Q: A tryptophan sits in a loop of the target, an SCP domain-containing protein from Moritella yayanosii, just ahead of a strand. How does this nanobody meet it?

The target: MLLVSAVAPVVWDEQLQQSAYAHSQNMAAGDYFNHRDKQGHRVGERTYAAGYNWRAAGENIAAGQLEASVVIQGWLGSKGHCLNIMDAEYSQMGMAPYTNKNSYYGIYWTQVLATPL

The starting binder: QVQLVESGGGSVQAGGSLRLSCAASGSTISNYDVAWFRQAPGKGREGVAVIVAGRPYLDAVKGRFTISQDNAKNTLYLQMNSLKPEDTAMYYCAADLNDNKNGISIRPSYFSYWGQGTQVTVSS

A model of the two together, with the target as the first chain:
Amino acid sequence: MLLVSAVAPVVWDEQLQQSAYAHSQNMAAGDYFNHRDKQGHRVGERTYAAGYNWRAAGENIAAGQLEASVVIQGWLGSKGHCLNIMDAEYSQMGMAPYTNKNSYYGIYWTQVLATPL
Amino acid sequence: QVQLVESGGGSVQAGGSLRLSCAASGSTISNYDVAWFRQAPGKGREGVAVIVAGRPYLDAVKGRFTISQDNAKNTLYLQMNSLKPEDTAMYYCAADLNDNKNGISIRPSYFSYWGQGTQVTVSS
Repeated sequence: MLLVSAVAPVVWDEQLQQSAYAHSQNMAAGDYFNHRDKQGHRVGERTYAAGYNWRAAGENIAAGQLEASVVIQGWLGSKGHCLNIMDAEYSQMGMAPYTNKNSYYGIYWTQVLATPL
Repeated sequence: QVQLVESGGGSVQAGGSLRLSCAASGSTISNYDVAWFRQAPGKGREGVAVIVAGRPYLDAVKGRFTISQDNAKNTLYLQMNSLKPEDTAMYYCAADLNDNKNGISIRPSYFSYWGQGTQVTVSS
């Protein structure tokens, strides 16, 4: 892990979890893996649509891992994902998987990190 | 690569209005996240309003300012009403490519392209 700065703990937020769940579901159902969904929306548009008025919003995605702990360890081992997780600007997060056995990866994960206005 | 040029600044009495324009060239402004920032003397740059996917997003000035975008003219606007002396600042147009990245922010560091600014001075 490349991040060495101290950060405050993030707090779970249900609107961010709802946004994360919807994106995981859309990726699984549509069989795609991308930060931009098929409507052209990114994390900012999706979190706003879920009712969260963000000052900053960020997203990590993963596919194929069966356990949240494996997903998180993979993100912490990736410089870009680790910096996103450890960004001191974010105060809240949500995370959710969605399973579709007919999709290429079978299970899709989204983590949304944000700070409210 | 987009170039941004602000105009419409000037001096106005408190209670007045101004409309700032930001003309974009070299690229289509609708491909960018766009924002207005301001910087008062002795202060850092602060975000005033942002458009994400063509929707006005922020109202840092309690409903007095309105951001809008005219794609046919490749121009971003800031309508400033009920101006106060505390609105005195250099106003900047900023843009960052609306691509497949994993985050968005109202921080100045998020935006890669900046105009030179237009001065707004509000006298009491």

A: With each chain numbered sequentially, without an antibody scheme, that is target W54. Binder V52 and Y57 in CDR2 and I104 in CDR3 rest against it, while the CDR3 backbone pairs with target R55, A57 and E59. All structures and effects on binding here are predictions, not measurements.

Q: Does the N98->W + I106->Q variant gain or lose affinity?

A: It is predicted to lose a great deal. Binder N98 normally makes a backbone hydrogen bond to target R36, and binder I106 pairs with and leans on target R55. The variant has no reliable pose, and either substitution could be responsible.

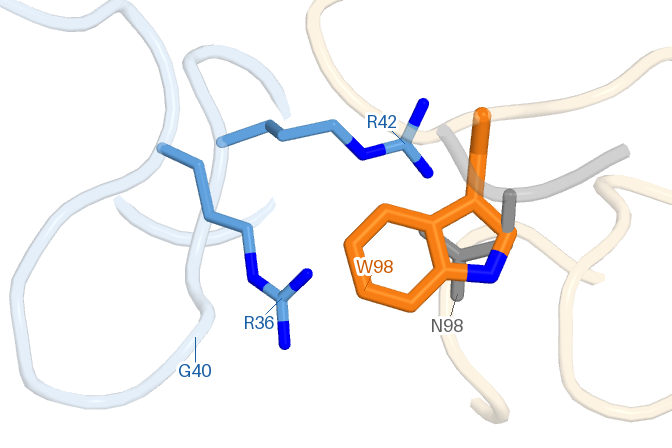
Binder N98->W, with the old side chain in gray, the new in orange, and target R36, G40 and R42 in blue. The close-ups each come from a single predicted structure, whose polar contacts are dashed; some don't hold up in repeat predictions, and the text doesn't count them.

Q: Would D33->G + Y57->F make the binder better?

A: Probably not; it looks far worse, with no dependable pose. Glycine cannot keep the salt bridge from CDR1 to target R42. Phenylalanine retains the ring that meets target Y48 and W54 but lacks the hydroxyl, a possible source of the hydrogen bond to W54.

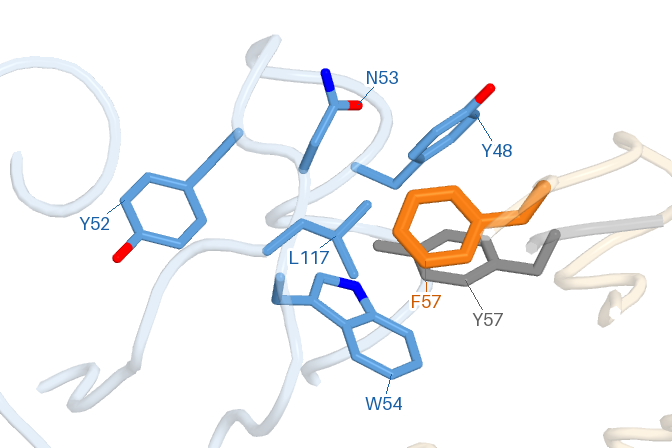
Binder Y57->F near target Y48, W54 and L117.

Q: For binding, is G54->V an upgrade or a downgrade?

A: A large predicted downgrade. Binder G54 in CDR2 has no lasting target contact, yet the variant cannot be placed confidently. Perhaps this version of the loop cannot accommodate a branched side chain.

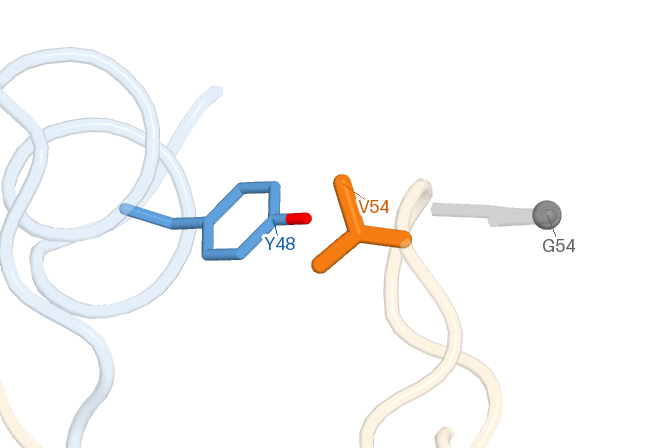
Binder G54->V, overlaid on the earlier pose, beside target Y48.

Q: Tell me whether Y57->W gains or loses affinity.

A: Neither; predicted affinity is about unchanged. Tryptophan gives up the contact with target Y48 and the hydrogen bond to W54, but lies against target N53, W54 and L117, which may compensate.

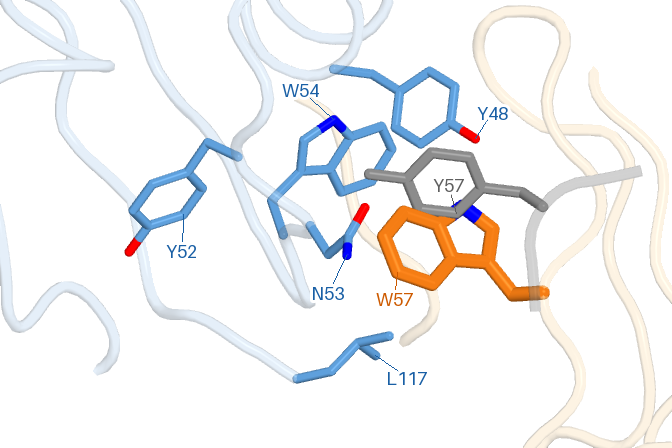
Binder Y57->W among target Y48, N53, W54 and L117.

Q: Would N100->F + N102->F improve the binder?

A: Probably not; the prediction is much worse. In CDR3, N100 hydrogen-bonds to target N34 and R36, while N102 touches target H35 and bonds to the E59 backbone. With two phenylalanines no convincing pose emerges, plausibly because bulky rings cannot replace small polar amides.

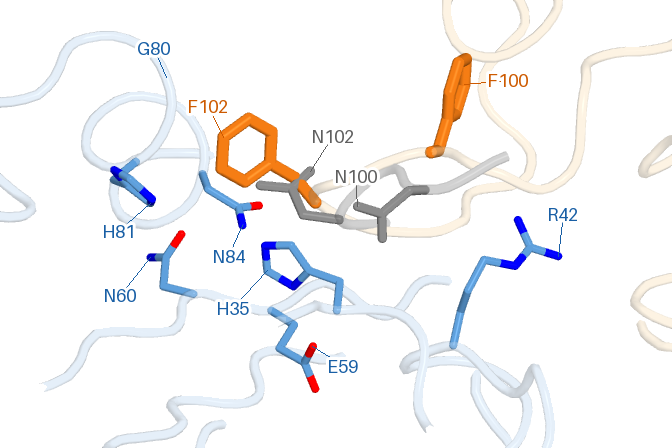
Binder N100->F + N102->F near target H35, E59 and N60.

Q: Is Y57->I an upgrade or a downgrade?

A: A predicted downgrade. Isoleucine still meets target Y48 and W54, trading the hydrogen bond to W54 for a backbone one to Y48. Since tryptophan is tolerated, a broad ring may suit these aromatic neighbours better.

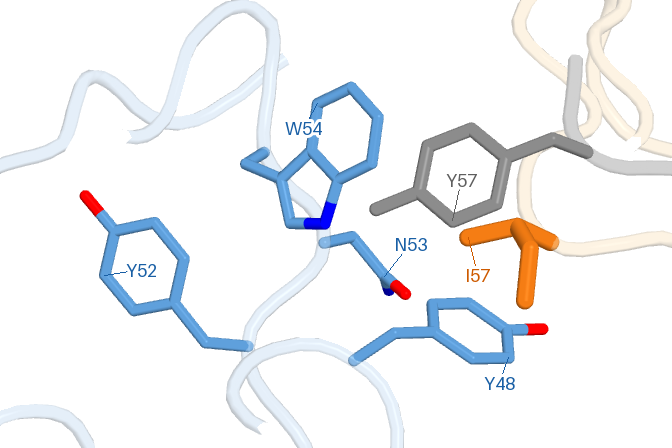
Binder Y57->I beside target Y48 and W54.

Q: Does D33->W + R55->F gain or lose affinity?

A: It is expected to lose heavily. Binder D33 starts out salt-bridged to target R42, and binder R55 against target Y48. Replacing both charges with rings leaves no trustworthy pose, and the two effects cannot be separated.

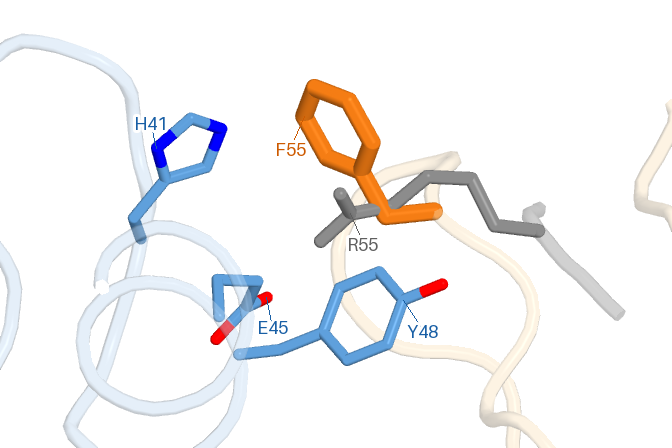
Binder R55->F near target H41, E45 and Y48.

Q: Would D33->G + I104->T make it better?

A: Probably not; it looks worse. Threonine keeps the contact with target W54 and the backbone bond to A57, but the salt bridge to target R42 disappears, as does binder N98's bond to target R36. The lost charge, or added polarity beside the tryptophan, could be the cause.

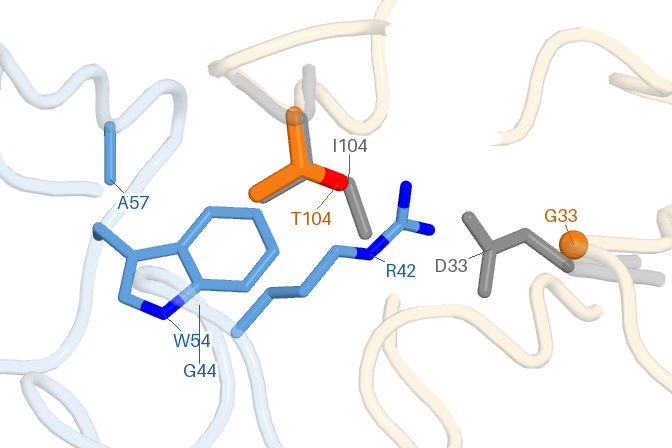
Binder D33->G + I104->T with target R42, W54 and A57.

Q: Is L58->V + N102->G an upgrade or a downgrade?

A: A computed downgrade, so the starting sequence remains the working design. Binder L58 rests on target L117, which valine only grazes. Glycine keeps the backbone pairing with target E59 but loses the second hydrogen bond and the contact with target H35. Either trimming may loosen the fit.

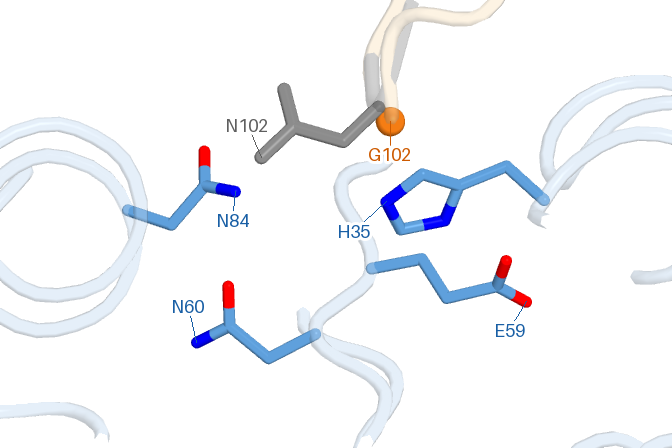
Binder N102->G near target H35 and E59.

Q: Tell me whether I104->V gains or loses affinity.

A: It gains predicted affinity and becomes the working design. Valine preserves the contact with target W54 and the backbone bond to A57, and adds target R42; binder R55 also reaches target L117. A smaller, still nonpolar side chain may let the loop settle more snugly.

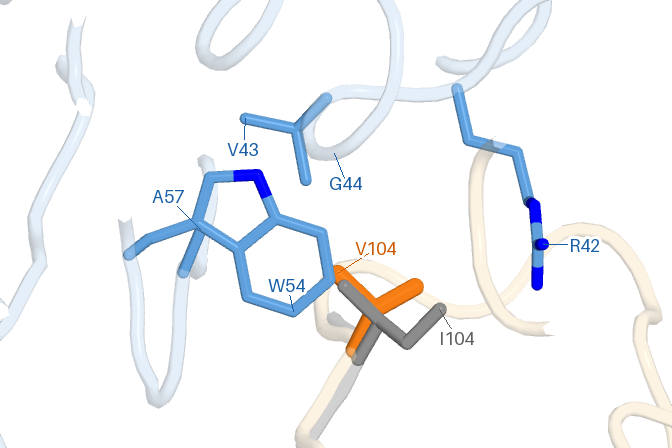
Binder I104->V among target R42, W54 and A57.

Q: Would P56->S + G103->W make the binder better?

A: Probably, yes, and both carry forward. The contacts hardly explain it: binder position 56 holds no target residue before or after, W103 in CDR3 only adds target Y90 to glancing contacts with V43, A57 and G58, and binder V104 loses target R42.

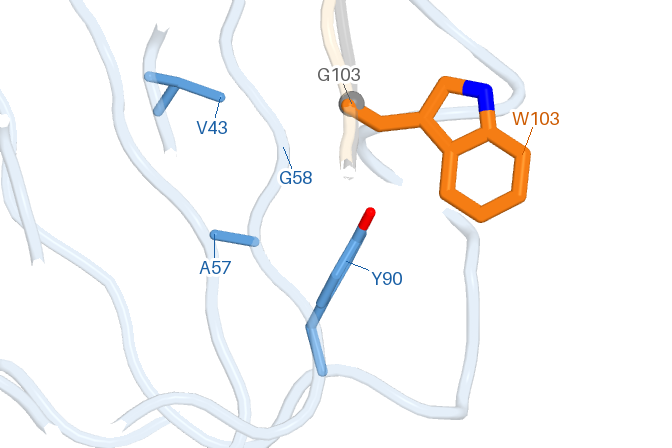
Binder G103->W near target V43, A57, G58 and Y90.

Q: On this working design, is G54->V an upgrade or a downgrade?

A: A predicted upgrade, and it is kept. Valine lies against target Y48, where glycine offers no stable contact. The same substitution fares very badly in the starting design, so context matters; possibly removing nearby binder P56 lets the loop make room.

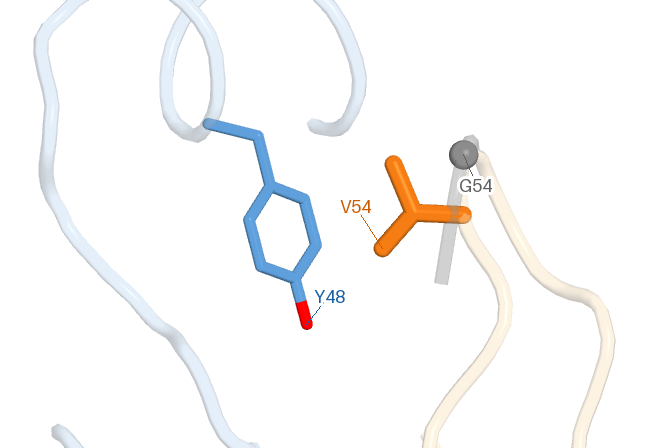
Binder G54->V beside target Y48.

Q: Does A53->G + R55->I gain or lose affinity?

A: It gains in the prediction, and both join the working design. Binder A53 sits against target G44, E45 and W54, whereas glycine just brushes R42 and E45. Binder position 55 now has no persistent contact as either residue, so the contacts leave the gain unexplained.

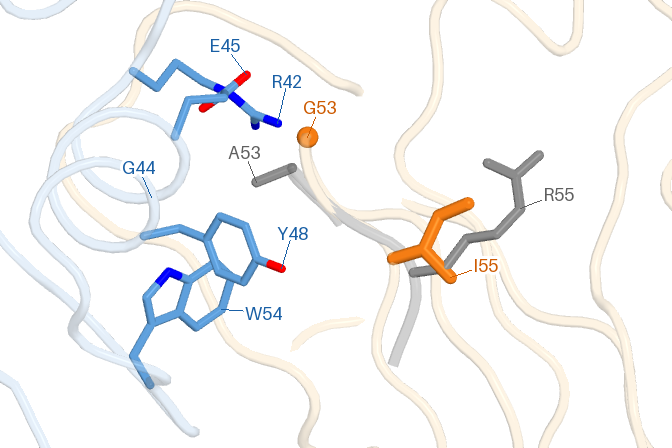
Binder A53->G + R55->I near target R42, E45, Y48 and W54.

Q: Would L58->G improve it?

A: Probably not; it looks unchanged, and leucine stays. Neither residue holds the target at this stage. Binder N100 loses its hydrogen bond to target N34 at no evident cost.

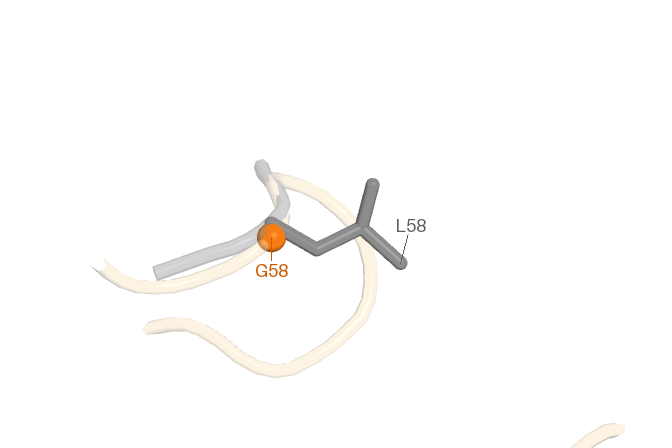
Binder L58->G, with no target residue near enough to draw.

Q: Is V52->D an upgrade or a downgrade?

A: A severe predicted downgrade. Binder V52 rests on target W54, and with aspartate no credible pose remains. Burying a charge against that ring is probably costly.

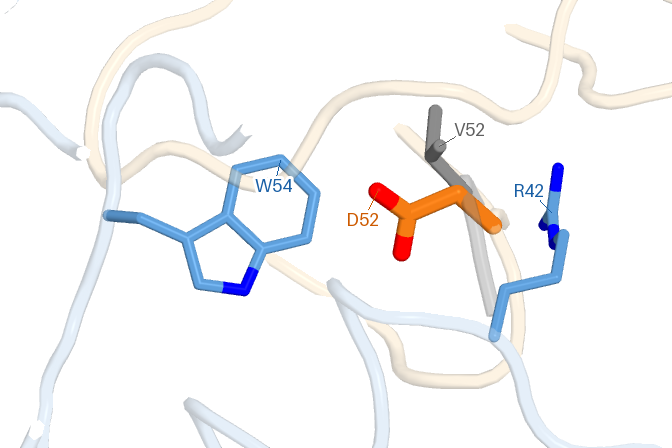
Binder V52->D, overlaid on the earlier pose, with target R42 and W54.

Q: Does L58->G + D99->E gain or lose affinity?

A: Neither; modelled affinity is about level, and the pair is not kept. Binder position 58 stays out of contact, and E99 merely skims target R36, losing D99's backbone bond. Binder N98 exchanges its bonds to target R36 and R42 for a backbone bond to R36, and binder N100 releases target N34.

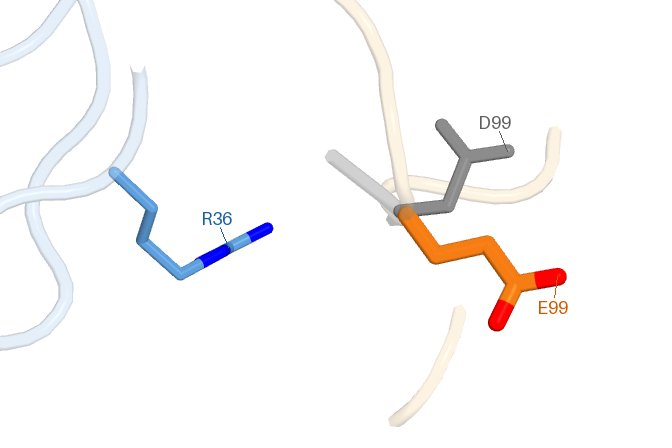
Binder D99->E beside target R36.

Q: Would S105->T + I106->L make the binder better?

A: Probably not; it looks far worse. Contacts with target A56 and R55 survive, threonine adds a hydrogen bond to target E89, leucine reaches target W54, and binder N100 gains a bond to target R36. These additions do not explain the drop.

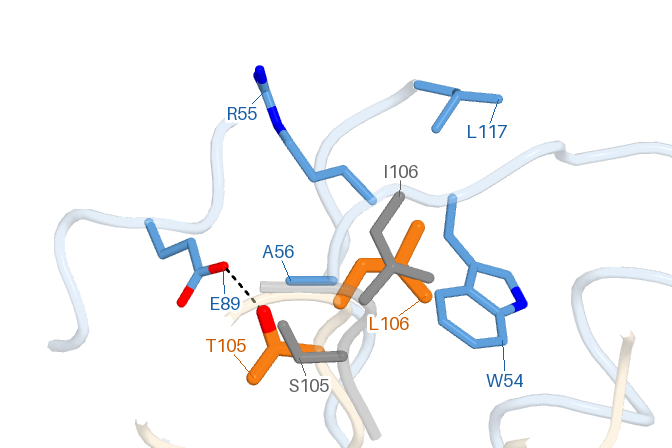
Binder S105->T + I106->L with target W54, R55, A56 and E89.

Q: Is V34->M + D99->E an upgrade or a downgrade?

A: Neither; a predicted sideways move, also not kept. Binder position 34 in CDR1 has no firm target contact either way. E99 again only skims target R36, with the same shifts at binder N98 and N100, suggesting this polar patch can rearrange.

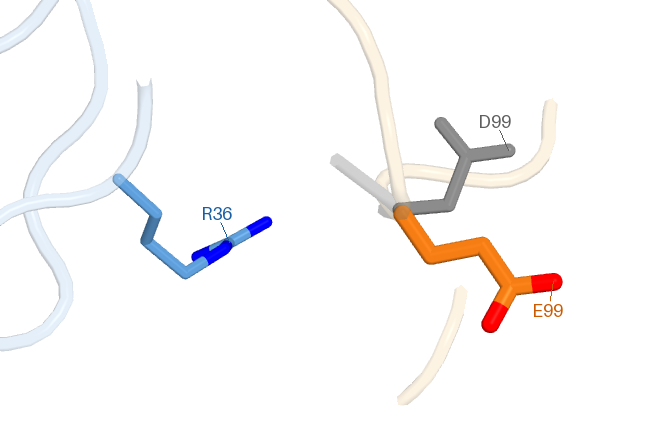
Binder D99->E next to target R36.

Q: Which design is best overall?

A: The one with A53->G + G54->V + R55->I + P56->S + G103->W + I104->V. It is predicted to be far better than the start, with a confidently modelled interface.

Its sequence: QVQLVESGGGSVQAGGSLRLSCAASGSTISNYDVAWFRQAPGKGREGVAVIVGVISYLDAVKGRFTISQDNAKNTLYLQMNSLKPEDTAMYYCAADLNDNKNWVSIRPSYFSYWGQGTQVTVSS

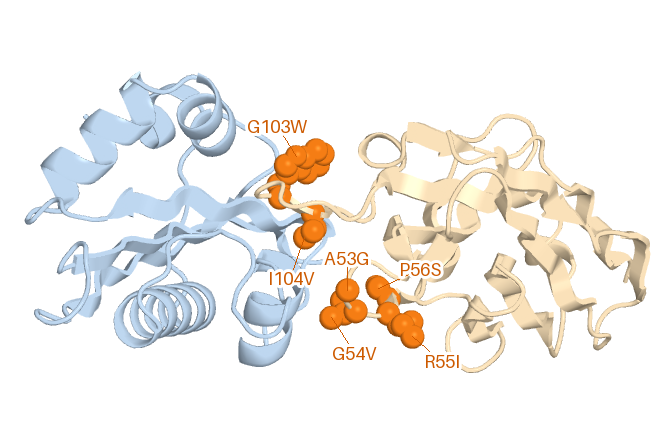
The final complex, target pale blue and binder pale orange, with side chains that differ from the start as orange spheres.

Q: What does this target want from a binder?

A: The predictions favor compact nonpolar side chains against its aromatics: binder V52 and V104 on target W54 and, once the other loop changes are present, binder V54 on target Y48. They favor CDR3 backbone pairing from binder N102, V104 and I106 to target E59, A57 and R55, with binder S105 on target A56. Around that core, the best design keeps salt bridges from binder D33 to target R42 and binder R107 to target E89, and small polar residues at binder positions 98 to 100 facing target R36.

They disfavor aspartate at binder position 52 and, in the starting design, isoleucine for the ring at 57. On the evidence of paired substitutions only, they also disfavor removing binder D33, replacing the CDR3 asparagines with large rings, or altering binder S105 and I106 together, even conservatively.